Nanobody mutations against a bacterial YecR-like lipoprotein

Target sequence: MRFSRTFLGLFSVLLLAACATPTTMSATGGSKADGIVEMSYEYGEFQQPVIDPEQGMASAIQRCKAWDYKKAEPFDGGVATCIIPGGLGGCARMRQTISYQCIN

Starting nanobody: QVQLVESGGGLVQTGDSLRLSCAASGRTVSDYAMGWFRQAPGKERELVAAIIATGRYTYYADFAKGRFTISRDNAKNMLYLRMSSLKPEDTAVYYCAATTPGPKGLRRDYYDYWGQGTQVTVSS

Computed backbone of the complex, before any changes:
């Protein structure tokens, strides 16, 4: 009688859950001449950044007012840049930058 | 006043590329923010892409990201839209538009000058 060898290869899929991380946006650049404020935040490969869009908008408006504009509006949905290469996906730390247009 | 004339539209197949041009005349638009809008039959005119006067900052609608590129040549008073990987859903009349001088946002009502549009038709 043959032994039925059923080896179930259990590959444990380690679910790498991103941790929700409250994250503050800060002004990192822009152009007074173009009326653009760049607001940025950073996060690691295993982080899920949680931003407050109202905090980002308020900071952008404050910068626009320092340049004698009255308001700000989001100009783009953001640009992601890898600032530390490596990790499982090729980027260990990401920077997200959102541009705001100053308006009178 | 500023006059805007689009060109480069036509009938293409799914997956093709197309380059739209917009010639501005009447005055130099180098201080104007500019954009491309599109309108499919029975739909509202929607923003495709926008570019500030200096060309340093651009906006793309979600459907355009990674497929379309807006650019401008202020020396030639021209605006461009390069469209690649075209889909039947991109079928629309495409309009060149400009604001008045000064910083403006992306809302359609900021755009005071409009071209007559150029038809882009993408077949299966």

The site combined the target's helical A33 and D34, strand residues including I36, E38, E73 and I103, and the loop residues Y69 and F75, mixing acidic and nonpolar side chains. The nanobody, numbered sequentially along its chain, met it with CDR2 and CDR3. All structures and binding outcomes here were computed, and none was measured.

The first variant, A53W in CDR2, ranked far worse than the starting design. A53 had made no steady target contact, and with tryptophan the nanobody had no reliable modelled pose. The bulky ring may not have fitted among its existing neighbours.

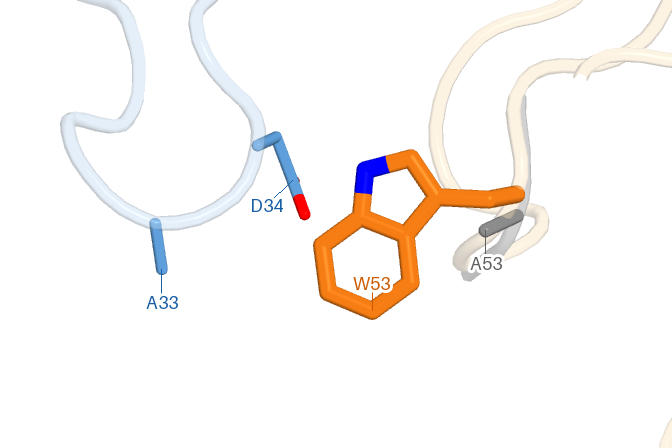
A53W near target A33 and D34, with the old side chain gray, the new one orange and target residues blue. Dashes in these pictures mark polar contacts in a single prediction; the description keeps to bonds found in a majority of the models.

Y57L, also in CDR2, came out far behind in the prediction. The tyrosine had packed against target I36 and F75 and hydrogen-bonded to E38. Leucine is nonpolar but has neither ring nor hydroxyl, and no convincing pose emerged.

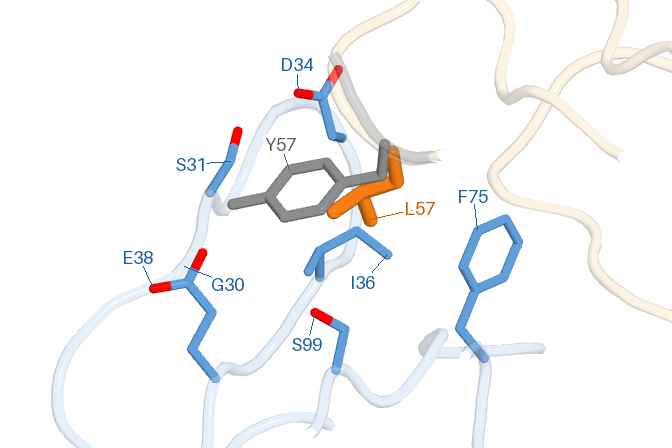
Y57L, overlaid on the earlier pose, near target I36, E38 and F75.

With I52S and A53W in CDR2 and P103R in CDR3, predicted binding was stronger, and this variant became the running best. I52 had rested against target D34 and F75, whereas serine hydrogen-bonded to D34, a natural pairing of hydroxyl and carboxylate. W53 lay against target A33 and bonded to D34 through its backbone. R103 gave up proline's contact with target Y69 and found no steady replacement.

Nearby, nanobody T54 added a backbone hydrogen bond to target D34, R56 moved its salt bridge from D34 to E38, and Y57 reached S31. Since A53W alone had ranked far worse, the smaller serine may have made room for it, but no single mutation could be credited.

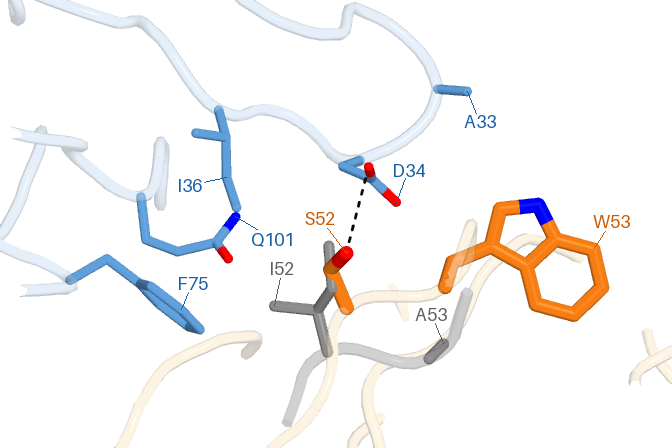
I52S and A53W near target A33, D34, I36 and F75.

The CDR2 combination T54V, Y57M and Y59P was predicted to be very harmful, leaving no dependable pose. Valine removed the T54 hydroxyl that bonded to target D34. Methionine replaced a tyrosine that now touched target S31, D34, I36, E38, F75 and S99, and proline replaced a ring lying against F75. Any of these could have been responsible.

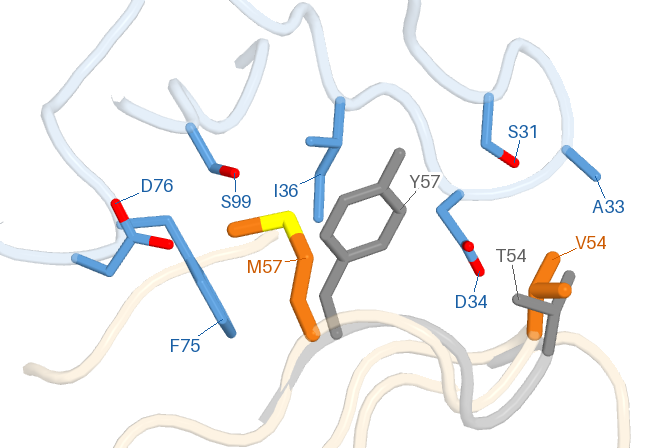
Y57M and T54V, overlaid on the earlier pose, near target D34, I36 and F75.

Y57H with K104M in CDR3 also ranked far below the running best, and the complex could not be modelled with confidence. Histidine is aromatic but may be too short to reach target E38 as tyrosine did. Methionine lacks the amine of K104, which had bonded to the target's D34 backbone while the side chain lay against Q101.

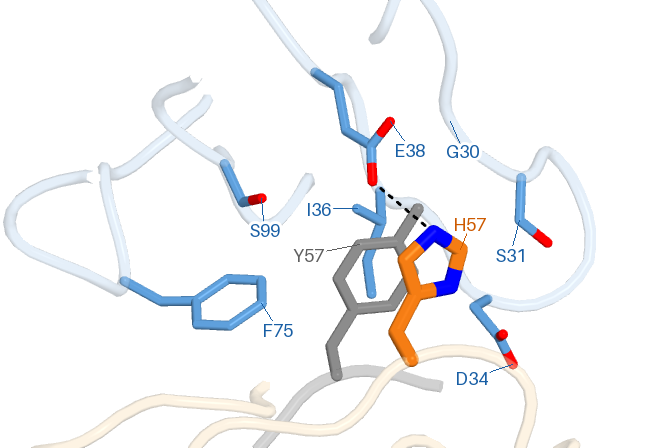
Y57H near target I36, E38 and F75.

Together, Y57K, L106F and Y110F were far inferior by the score, with no settled pose. Lysine could in principle pair with target E38, but it offers no flat packing surface. In CDR3, L106F enlarged a side chain already against target F75, and Y110F removed the hydroxyl that bonded to E73.

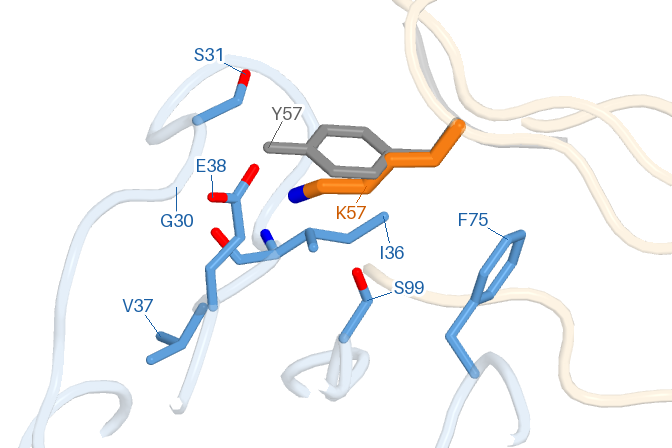
Y57K, overlaid on the earlier pose, near target I36, E38 and F75.

Predicted binding was much weaker for S52G with Y110F, and the pose was uncertain. Each mutation removed a hydroxyl bonded to an acidic target residue, D34 for S52 and E73 for Y110. One or both bonds probably mattered.

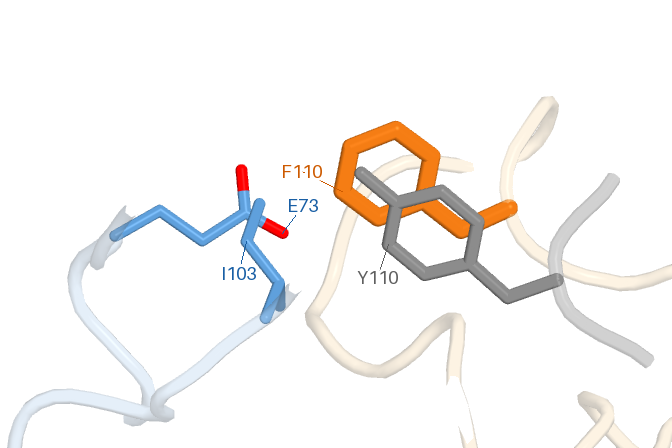
Y110F near target E73 and I103.

Y57V alone came out far behind in the prediction, without a credible pose. Valine is too small to span the surface tyrosine had covered and cannot hydrogen-bond to target E38. Like leucine, it suggested that nonpolar character was not enough here.

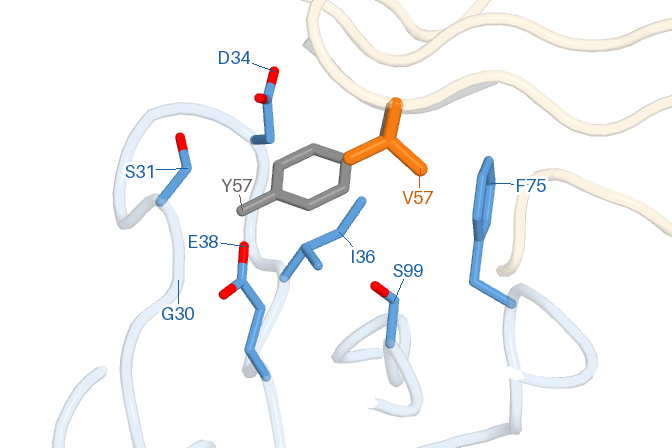
Y57V, overlaid on the earlier pose, near target I36, E38 and F75.

Y59S ranked better and was carried forward. Tyrosine had only packed against target F75. Serine kept contact and added a hydrogen bond to the F75 backbone, probably because its short side chain put the hydroxyl at a suitable distance.

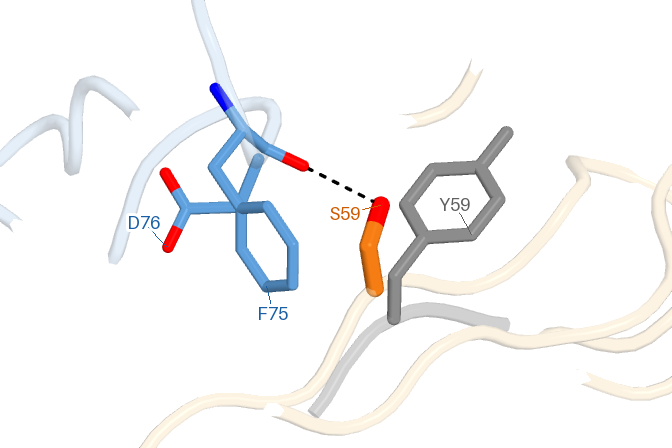
Y59S near target F75 and D76.

A50P with T54N, both in CDR2, was predicted to be strongly harmful, and no trustworthy pose was found. A50 had only grazed target F75, but proline may have distorted the nanobody's backbone. Asparagine, though polar, may not have reproduced the close fit and hydrogen bonding of T54 at target D34.

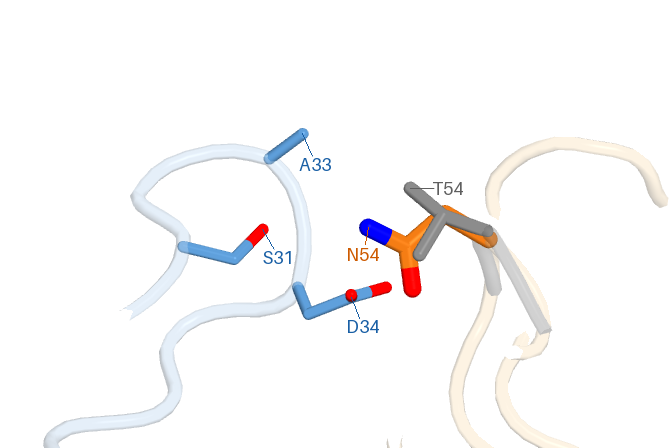
T54N, overlaid on the earlier pose, near target S31, A33 and D34.

R108E in CDR3 was predicted to be harmless, ranking about level with the running best, and was not kept. Neither side chain made steady target contact, which may explain why reversing the charge mattered so little.

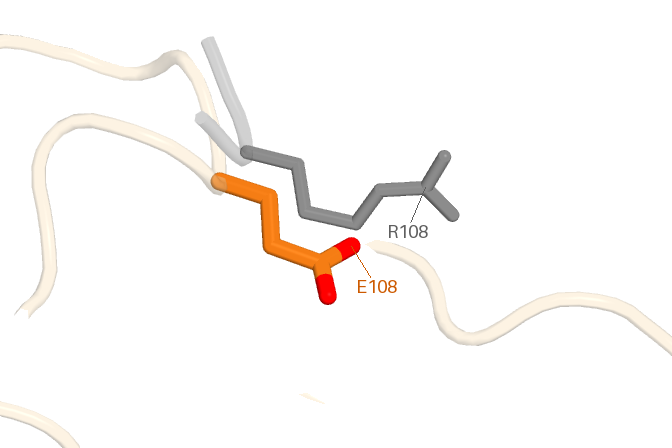
R108E, with no target residue close enough to draw.

S59G ranked far worse. Glycine lost the hydrogen bond to the target's F75 backbone and kept only a faint contact with that residue. Serine's advantage over tyrosine therefore seemed to involve its hydroxyl as well as its small size.

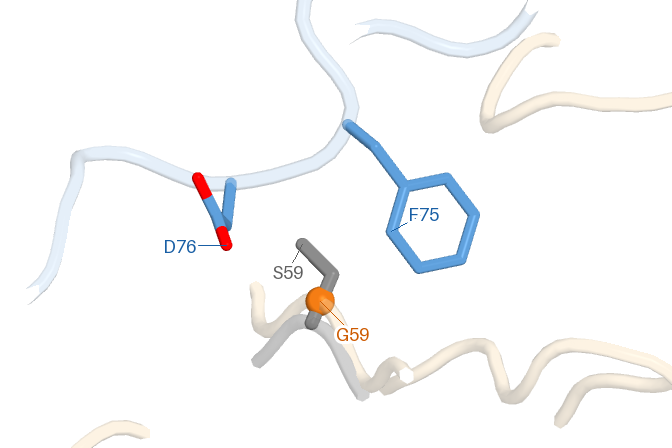
S59G near target F75 and D76.

The CDR3 pair T99S and P101G came out ahead in the prediction and joined the running best. Neither position touched the target steadily before or after, but nanobody G102 gained a backbone-to-backbone hydrogen bond with target N104. A more flexible loop may have allowed this, although the two mutations were not separated.

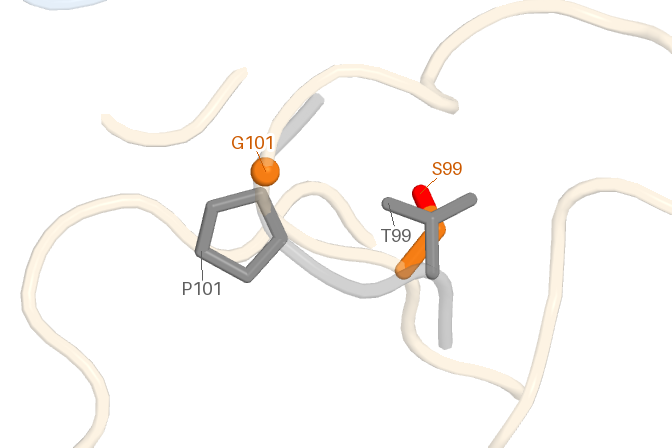
P101G and T99S, with no target residue close enough to draw.

With K104L, predicted binding was much weaker. Lysine had lain against target Q101. Leucine instead packed against F75 and bonded to Q101 through its backbone, while nanobody R103 reached target I103. However, nanobody A50 and S59 lost their contacts with F75, including the serine's hydrogen bond. Leucine may have displaced better partners for that residue.

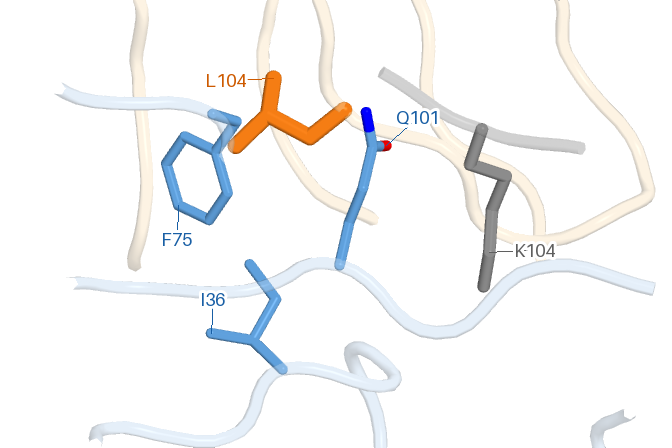
K104L near target I36, F75 and Q101, with the old nanobody overlaid on the new pose.

G105V with Y110R, both in CDR3, was far inferior by the score. Valine pressed against target F75, where glycine had only brushed F75 and Q101. Arginine, despite its complementary charge, lost tyrosine's hydrogen bond and packing with target E73 and made no steady contact. CDR2 picked up contacts with target A33, D34 and D76, but A50 left F75, and R56 lost its bonds to E38 and the G30 backbone. The pattern suggested a less favorable seating of the nanobody.

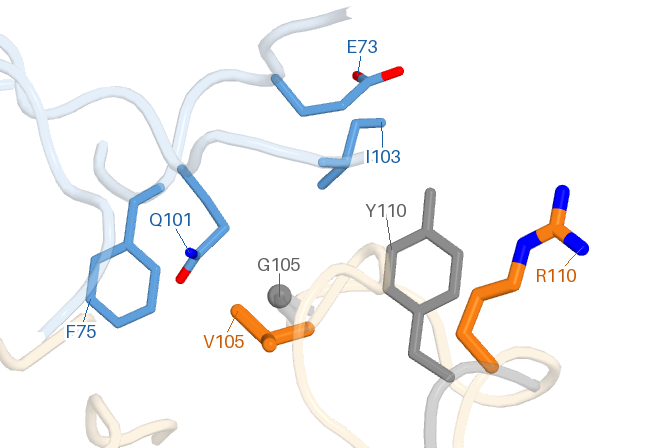
G105V and Y110R near target E73, F75, Q101 and I103.

W53A, T54S and S59Y together ranked far worse. Positions 53 and 54 kept their hydrogen bonds to target D34 but lost their packing against A33 and D34, respectively. Y59 still touched target F75 without serine's bond to its backbone, and nanobody A50 lost contact with F75. The reversal at 59 probably contributed, given the earlier Y59S result, and the lost packing may have added to the cost.

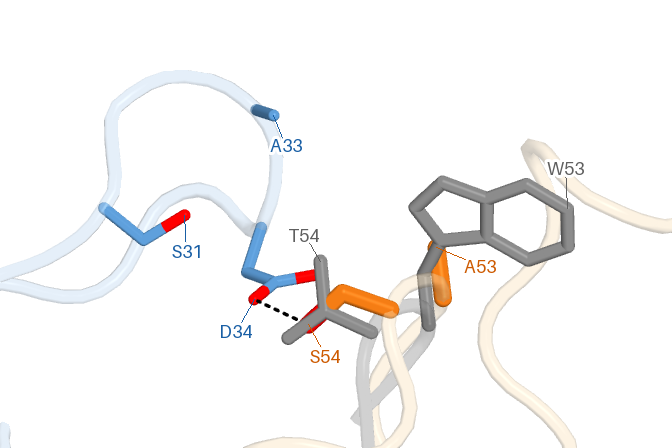
T54S and W53A near target S31, A33 and D34.

The best design overall carried I52S, A53W, Y59S, T99S, P101G and P103R. It ranked far better than the start and had a confidently predicted interface.

Final nanobody: QVQLVESGGGLVQTGDSLRLSCAASGRTVSDYAMGWFRQAPGKERELVAAISWTGRYTSYADFAKGRFTISRDNAKNMLYLRMSSLKPEDTAVYYCAASTGGRKGLRRDYYDYWGQGTQVTVSS

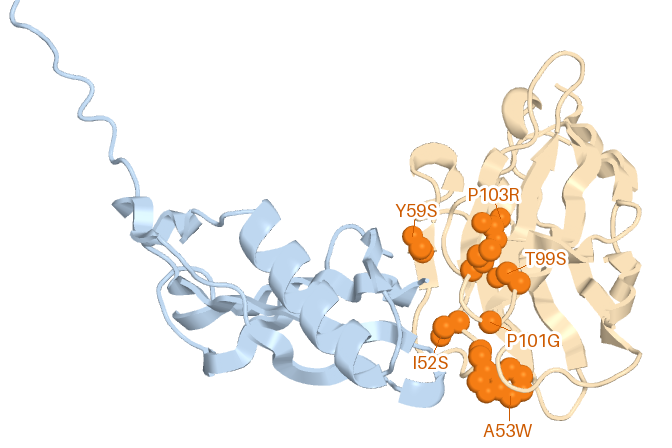
The final complex, with the target pale blue, the nanobody pale orange and side chains that differ from the start as orange spheres.

For this target, the predictions favor a CDR2 that surrounds the target's D34 with small hydroxyl side chains at 52 and 54, with W53 against A33 in the company of S52 and R103. The best-supported single choices are Y57, which covers target I36 and F75 while bonding to E38, and S59, which bonds to the F75 backbone. R56 supplies a salt bridge to target E38. In CDR3, the predictions favor K104 beside target Q101, L106 against F75, Y110 at E73, and a loop that lets G102 meet the backbone of target N104, although L106 and Y110 were never changed alone. Position 108 tolerated a charge reversal.

The predictions argue against replacing Y57, stripping the hydroxyls that face acidic target residues, introducing W53 by itself, or adding nonpolar bulk near target F75 at the expense of its CDR2 contacts.